Designing a Nanobody Against a Bacterial Ankyrin

The starting design is a 124-residue nanobody that meets its target, an ankyrin from Gammaproteobacteria, mostly through its CDR3 loop. All structures and binding effects here are model predictions, and experiments might show otherwise.

Target sequence: MSIKNLPADYLLAAQQGDIDKVKTCLALGVDINTCDRQGKTAITLASLYQQYACVQALIDAGADINKQDHTCLNPFLISCLNDDLTLLRIILPAKPDLNCVTRFWRCRPDACL

Starting nanobody: QVQLQESGGGLVQAGESLRLSCAASGGTFSTKSMGWFRQAPGKEREFVASIIVSSGRTYAMDFVKGRFTISRDNSKNTLYLQMNSLKPEDTAVYYCAASLLRRLSESAEFYAYWGQGTQVTVSS

Here is the predicted structure of the unmutated complex.
């Protein structure tokens, strides 16, 4: 495992739901809130790919659930847009900032809400 | 990873019809919406139409309304674009795209997966 690629390996692991690798990358010192070129954090990628156990693990590790990517998405917005009740049940106890809904509509009027 | 493969392009005369197909494979469970984009030589890629996988709700640009119809066969994981009354200005490479979001969106950045494209050429 190369430390040079640590952020990329971490983000891919979250997308794939590989919780052991996510925890290893965190232990090696990756910024839990690092993001890809589209602004997507590990928890946003896990949310998009329905990696529910990984979403919960990232919440437990202190991930920022509110950060919006370059398309103005975060885990709460993803749960709403996709009607993903499983994700919503995981995210709600972490008390997401609900003002993100207004910011999303102003950011992405093309989303046809 | 979702893989998308377009087919059905070709050379046709103005006024004729074509049906494009886009076969999806590999992890298609996570795909919530799909769309068609096109790119003519020297122009920016432009949105054509999109469909919500679960509901079948569709949205299409005004320049193709009444002529193009997007549809999907969920049992075959195949997206279609029926293109009627083709015009020379419809000449482009047509791309299939898939999104992890259940939204009808014109923005390419909402789409995570892209096919290689199929050429449609409409002569007068």
């Amino acid at each position: 495992m190369s430390i040079k690629n640590l952020p990329a390996d971490y983000l891919l692991a979250a997308q794939q739901g590989d919780i052991d690798k996510v925890k290893t990358c965190l232990a090696l010192g990756v910024d839990i809130n690092t993001c890809d070129r589209q602004g997507k954090t590990a928890i946003t990628l896990a949310s998009l790919y329905q990696q529910y156990a990984c979403v919960q693990a990232l919440i437990d590790a202190g991930a920022d659930i509110n950060k919006q990517d370059h398309t103005c998405l975060n885990p709460f917005l993803i749960s709403c847009l996709n009607d993903d009740l499983t994700l919503l049940r995981i995210i709600l106890p972490a008390k997401p900032d609900l003002n993100c809904v207004t910011r999303f509509w102003r950011c992405r009027p093309d989303a046809c809400l | 990873q979702v893989q998308l493969q377009e087919s059905g392009g070709g050379l046709v005369q103005a006024g004729e019809s074509l049906r494009l197909s886009c076969a999806a494979s590999g992890g298609t469970f996570s795909t919530k919406s799909m769309g068609w984009f096109r790119q003519a030589p020297g122009k920016e890629r432009e949105f054509v139409a999109s469909i919500i996988v679960s509901s079948g709700r569709t949205y299409a640009m005004d320049f193709v309304k009444g002529r193009f119809t997007i549809s999907r066969d969920n049992s075959k994981n195949t997206l279609y674009l029926q293109m009627n009354s083709l015009k020379p200005e419809d000449t482009a490479v047509y791309y299939c795209a898939a999104s992890l979001l259940r939204r009808l969106s014109e923005s390419a950045e909402f789409y995570a997966y892209w096919g290689q494209g199929t050429q449609v050429t409409v002569s007068s």

Numbering runs sequentially along each chain, with no antibody scheme. The nanobody's Leu100 to Arg103 lie against target helices around Leu48 and Asn82, while its Ser105, Ser107, Glu109 and Phe110 meet a target loop at Arg108 and Asp110. Below, target residues are marked as such, and all others are the nanobody's. Each variant is made from the baseline, the best design so far, and its edits carry forward only if it becomes the new baseline.

1. Problem: In CDR3, Leu100 rests against target Leu48 and Tyr49, and its backbone hydrogen-bonds to target Asn82. What happens to binding with Leu100 to Thr? Solution: Predicted binding decreases. Threonine keeps those contacts, but Lys32 loses its hydrogen bond to target Gln50. A smaller, polar side chain probably covers this hydrophobic patch less well.

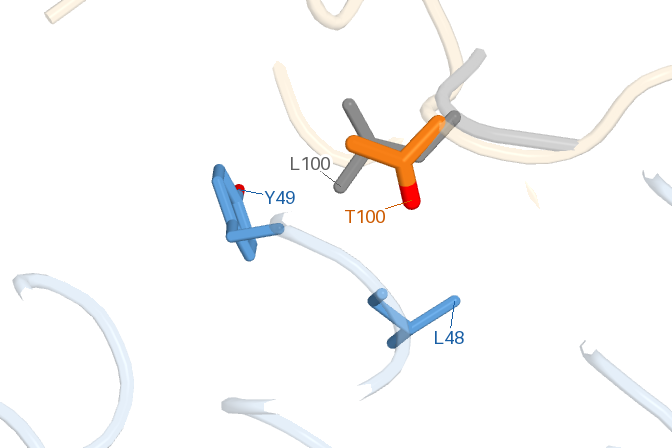
Leu100 to Thr beside target Leu48 and Tyr49, with the old side chain gray, the new one orange and target residues blue. Dashes in these pictures mark polar contacts in a single prediction; the description keeps to bonds found in a majority of the models.

2. Problem: Ser30 in CDR1 grazes target Gln50, while Arg103 contacts target Leu81 and hydrogen-bonds to the target's Ala111 backbone. Do Ser30 to Ile, Leu100 to Phe and Arg103 to Lys help or hurt? Solution: They hurt predicted binding badly. Ile30 reaches target Tyr49, Phe100 trades that tyrosine for target Lys40, and Lys103 leaves target Leu81. Lys32's hydrogen bond and Glu109's salt bridge to target Arg108 vanish. Disturbed packing may be responsible, but no edit can be singled out.

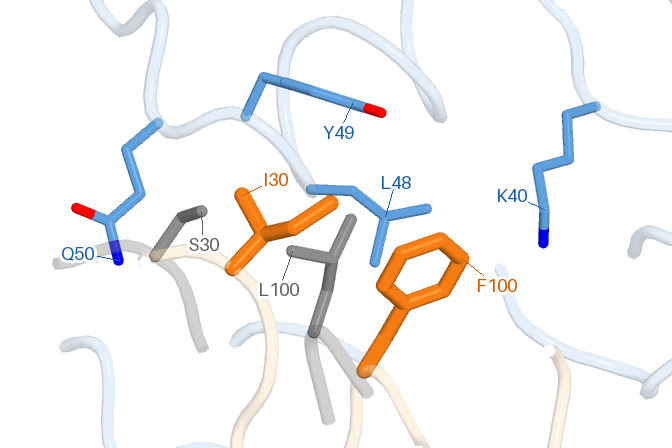
Leu100 to Phe and Ser30 to Ile near target Lys40, Leu48, Tyr49 and Gln50.

3. Problem: Arg102 forms a backbone hydrogen bond to target Asn82 and a salt bridge to target Asp83; Ser107 hydrogen-bonds to target Arg108. Would you keep or drop Arg102 to Lys with Ser107 to Lys? Solution: Either way; predicted binding hardly shifts, so the baseline stands. Lysine preserves both of Arg102's bonds. Lys107 only brushes target Asp110, and Ser105 loses its hydrogen bond there, suggesting the serines contribute little.

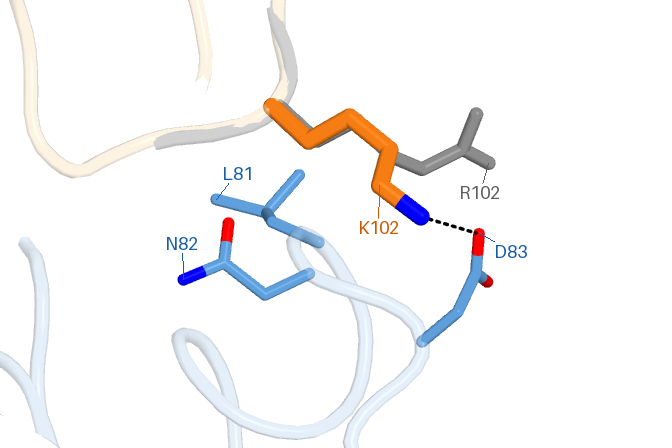
Arg102 to Lys beside target Leu81, Asn82 and Asp83.

4. Problem: Phe29 in CDR1 skims target Gln50, and Phe110 lies against target Arg108. Are Phe29 to Arg and Phe110 to Tyr harmful or helpful to the complex? Solution: Neither; the prediction is roughly neutral. Ser105's hydrogen bond goes, but both new residues repeat the old contacts, probably because position 29 is peripheral and tyrosine retains the ring.

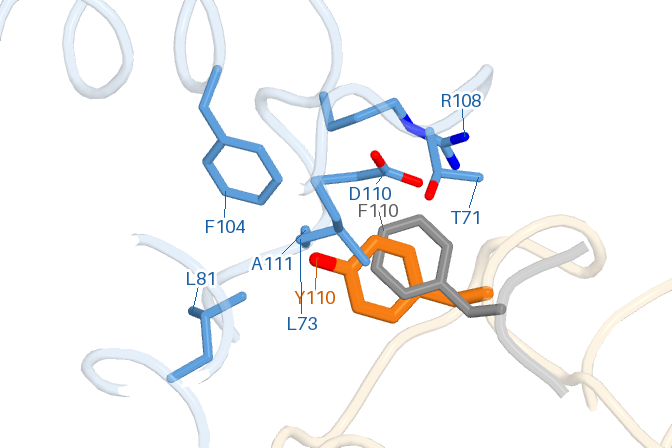
Phe110 to Tyr near target Leu73, Phe104, Arg108 and Asp110.

5. Problem: Leu101 sits against target Leu48 and Leu73. Does Leu101 to Ile give better affinity than the baseline? Solution: Yes, better predicted affinity, and this becomes the baseline. Ile101 contacts target Leu73 and Leu81, while Lys32 moves from target Gln50 to Asn82. Isoleucine branches nearer the backbone, which seems to suit this hydrophobic hollow.

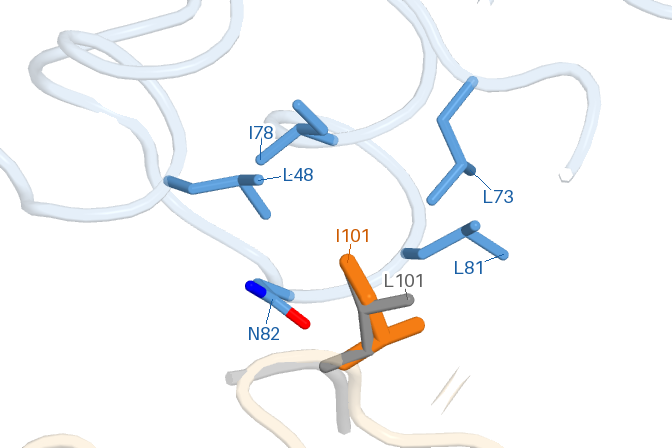
Leu101 to Ile among target Leu48, Leu73, Ile78 and Leu81.

6. Problem: Lys32 in CDR1 now leans on target Asn82. Suppose Lys32 to Ser is introduced: what happens to binding? Solution: Modelled binding decreases. Although Ile101 picks up target Ile78, Ser32 makes no lasting contact and is probably too short to reach.

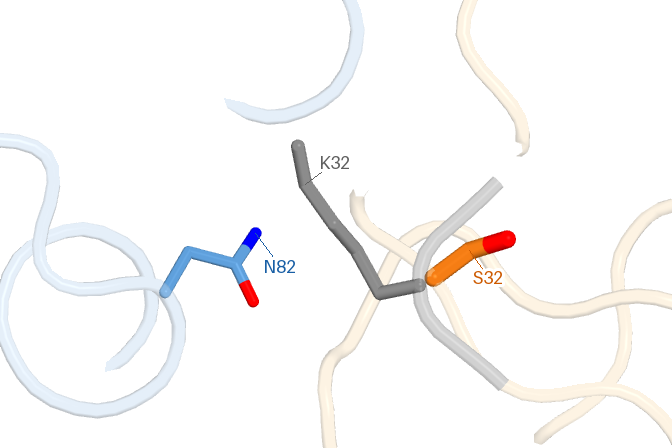
Lys32 to Ser near target Asn82.

7. Problem: At that same contact with target Asn82, does Lys32 to Ile help or hurt? Solution: It hurts, according to the prediction. Ile32 scarcely reaches the asparagine, and new contacts from Arg102 and Arg103 do not compensate. Lysine's length or charge seems to matter.

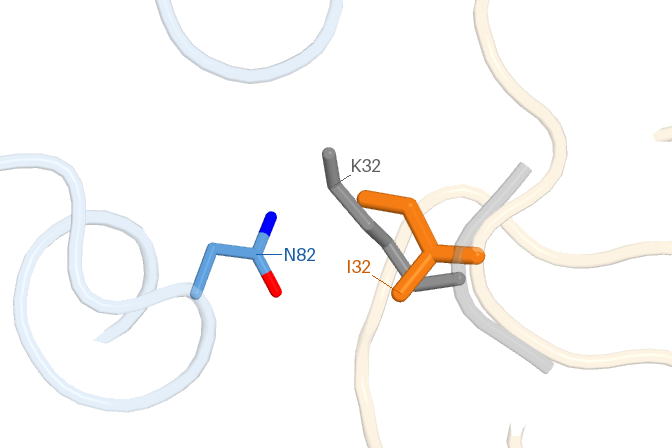
Lys32 to Ile near target Asn82.

8. Problem: Leu100 covers target Leu48 and Tyr49, and Arg102 pairs with target Asp83. Would you keep or drop Leu100 to Ala with Arg102 to Leu? Solution: Drop them; predicted binding suffers greatly. The backbone bonds survive, but Ala100 loses target Tyr49, Leu102 cannot form the salt bridge, and Lys32 leaves target Asn82. Either edit could be responsible, though the alanine echoes the cost of shrinking position 100 in variant 1.

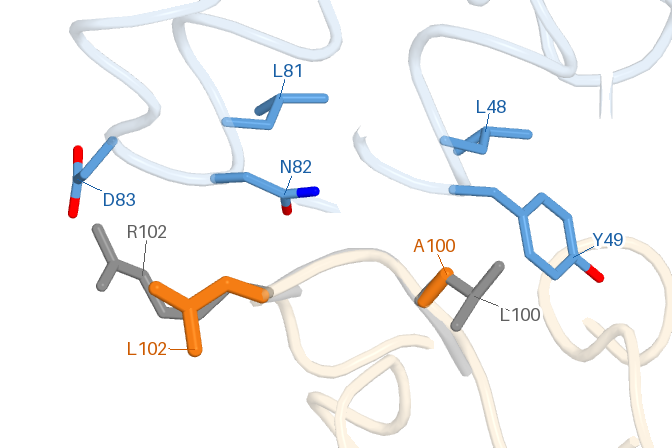
Arg102 to Leu and Leu100 to Ala near target Leu48, Tyr49, Asn82 and Asp83.

9. Problem: Arg103 contacts target Leu81 and Ala111, and Tyr113 hydrogen-bonds to target Tyr49. Are Arg103 to Phe and Tyr113 to Phe harmful or helpful? Solution: Helpful in the model, and both join the baseline. Phe103 nestles against target Phe104 and Trp105, Ile101 gains target Ile78, and Phe113 gives up the hydrogen bond. Aromatic packing plausibly explains the gain, though neither edit is tested alone.

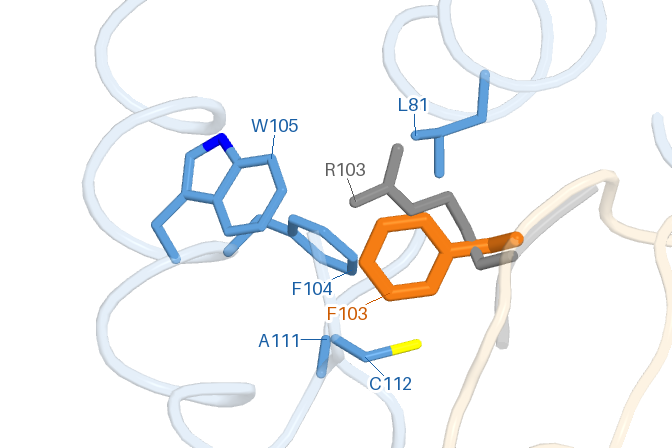
Arg103 to Phe near target Leu81, Phe104 and Trp105.

10. Problem: Leu104 has no stable target contact, and Glu106 sits near the like-charged target Asp110. Do Leu104 to Ser and Glu106 to Arg give better affinity than the baseline? Solution: No, poorer predicted affinity. Arg106 settles on target Leu113 without pairing with the aspartate, and Ser104 skims target Ala111 and Leu113. Glu109 and Phe110 engage target Arg108, but Phe103 loses target Phe104, which may matter more.

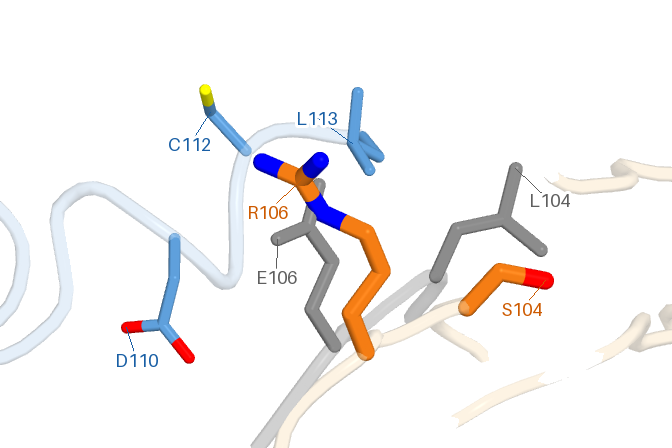
Glu106 to Arg and Leu104 to Ser near target Asp110, Cys112 and Leu113.

11. Problem: Arg102 bonds to target Leu81, Asn82 and Asp83, while Glu109 brushes target His70 and Thr71. What happens to binding with Arg102 to Ser and Glu109 to Asp? Solution: Predicted binding stays about level. Asp109 remains marginal, and Ser102 keeps only the backbone bond to target Asn82. The salt bridge therefore looks dispensable here.

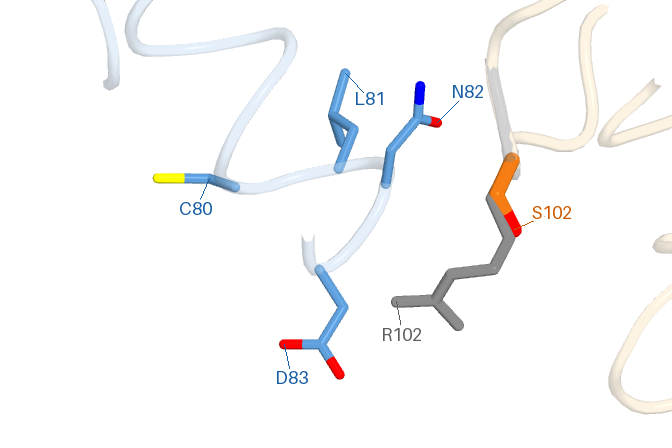
Arg102 to Ser beside target Leu81, Asn82 and Asp83.

12. Problem: Leu104 still lacks a stable target contact. Does Leu104 to Ser alone help or hurt? Solution: It hurts computed binding. Ser104 makes a backbone hydrogen bond with target Cys112, and Arg57, Tyr59 and Phe103 reach target Leu113, but Phe103 loses target Trp105. Both serine variants thus disturb the aromatic cluster, suggesting that leucine helps shape the loop.

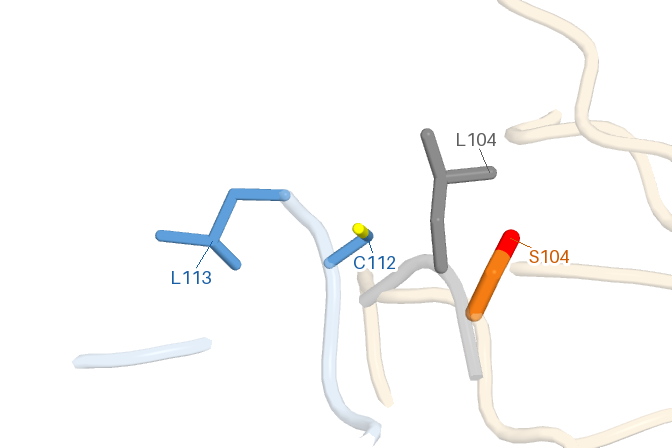
Leu104 to Ser near target Cys112 and Leu113.

13. Problem: In this baseline, Phe29 touches target Tyr49. Would you keep or drop Phe29 to Leu? Solution: Either way; expected binding barely moves, and the baseline stands. Leu29 has no lasting contact, so this edge of the interface seems to matter little.

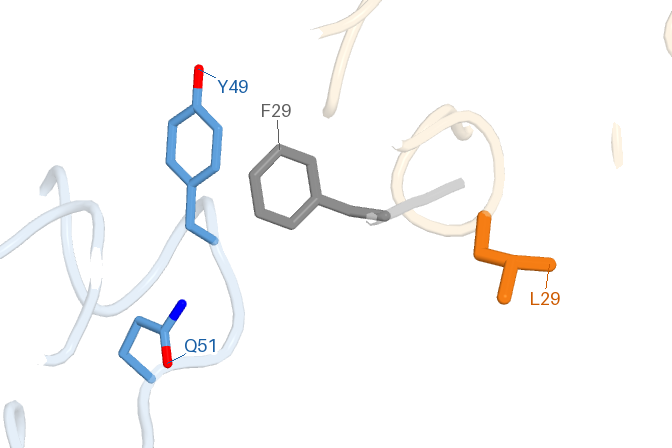
Phe29 to Leu near target Tyr49 and Gln51.

14. Problem: Ile101 now contacts target Leu48, Leu73, Ile78 and Leu81. Is Ile101 to Leu harmful or helpful? Solution: Harmful, the model predicts. Leucine misses target Ile78 and Leu81, and Phe103 loses target Trp105, although Glu109 and Phe110 regain target Arg108. The two isomers are similarly hydrophobic, so shape is the likely difference.

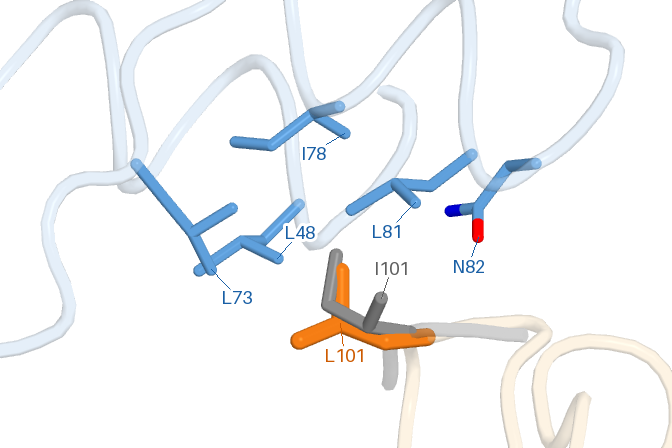
Ile101 to Leu among target Leu48, Leu73, Ile78 and Leu81.

15. Problem: Tyr59 in CDR2 has no stable contact, Ile101 fills the hollow, and Arg102 pairs with target Asp83. Do Tyr59 to Phe, Ile101 to Gly and Arg102 to Asp give better affinity than the baseline? Solution: No, far poorer predicted affinity. The nanobody cannot be placed reliably, so its contacts are unknown. Glycine would empty the hollow and aspartate could repel target Asp83, but their effects cannot be separated.

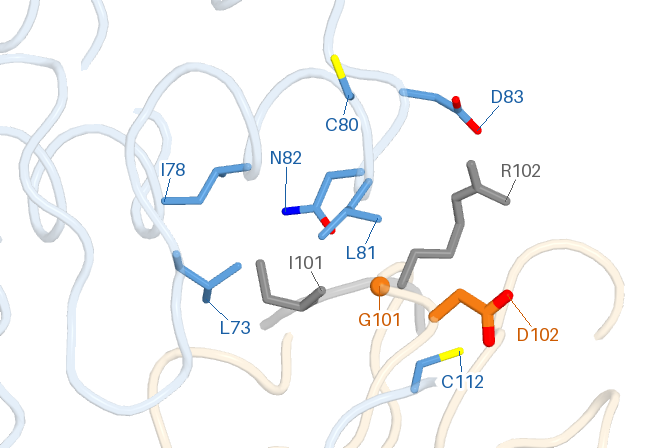
Ile101 to Gly and Arg102 to Asp near target Leu73, Ile78, Leu81 and Asp83.

16. Problem: Arg102 pairs with target Asp83, Ser105 lacks a lasting contact, and Glu106 lies near target Asp110. What happens to binding with Arg102 to Lys, Ser105 to Asp and Glu106 to Arg? Solution: Predicted binding increases, and all three join the baseline. Lys102 keeps the salt bridge, and Asp105 and Glu109 pair with target Arg108. Arg106 gains a salt bridge and backbone hydrogen bonds with target Asp110, and it touches target Cys112, as does framework Phe47. Matching the target loop's charges probably helps, though no edit is isolated.

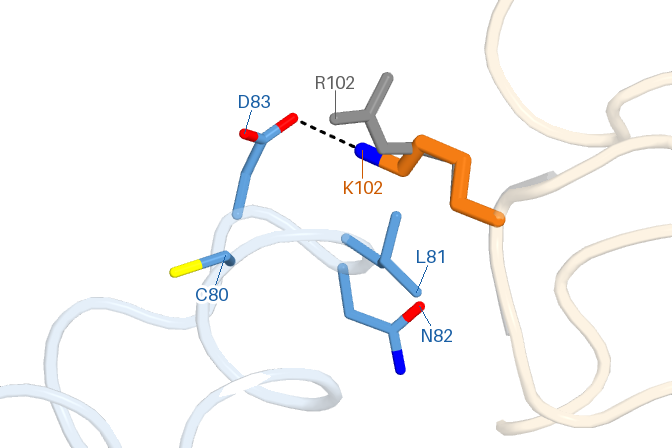
Arg102 to Lys beside target Cys80, Leu81, Asn82 and Asp83.

Variant 16 is the best design overall, with a confidently modelled interface and far better predicted binding than the start. It carries Leu101 to Ile, Arg102 to Lys, Arg103 to Phe, Ser105 to Asp, Glu106 to Arg and Tyr113 to Phe.

Final nanobody: QVQLQESGGGLVQAGESLRLSCAASGGTFSTKSMGWFRQAPGKEREFVASIIVSSGRTYAMDFVKGRFTISRDNSKNTLYLQMNSLKPEDTAVYYCAASLIKFLDRSAEFYAFWGQGTQVTVSS

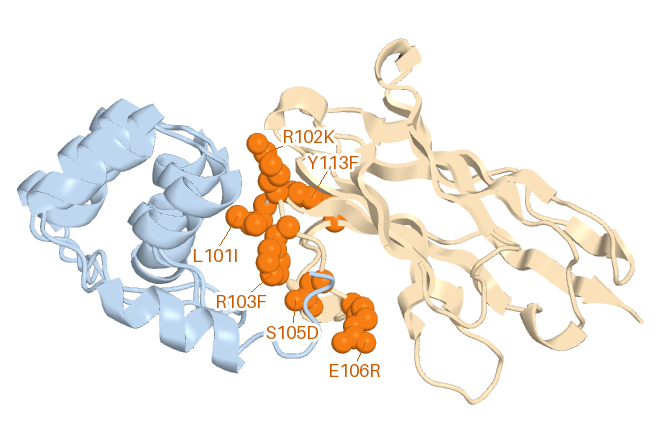
The final complex, with the target pale blue, the nanobody pale orange and side chains that differ from the start as orange spheres.

For this target, the predictions favor a hydrophobic CDR3 core: Leu100 over target Leu48 and Tyr49, Ile101 in the hollow by target Leu73, Ile78 and Leu81, and probably Phe103 against target Phe104 and Trp105. They favor Lys32 reaching target Asn82 and Leu104 supporting the loop. As a set, they also favor acidic Asp105 facing target Arg108, basic Arg106 facing target Asp110, and Lys102, although position 102 tolerates some variety and keeps its backbone bond to target Asn82. They argue against shortening residues 32, 100 or 104 and against leucine at 101, and, less certainly, against bulk at 100, glycine at 101 or an acid facing target Asp83.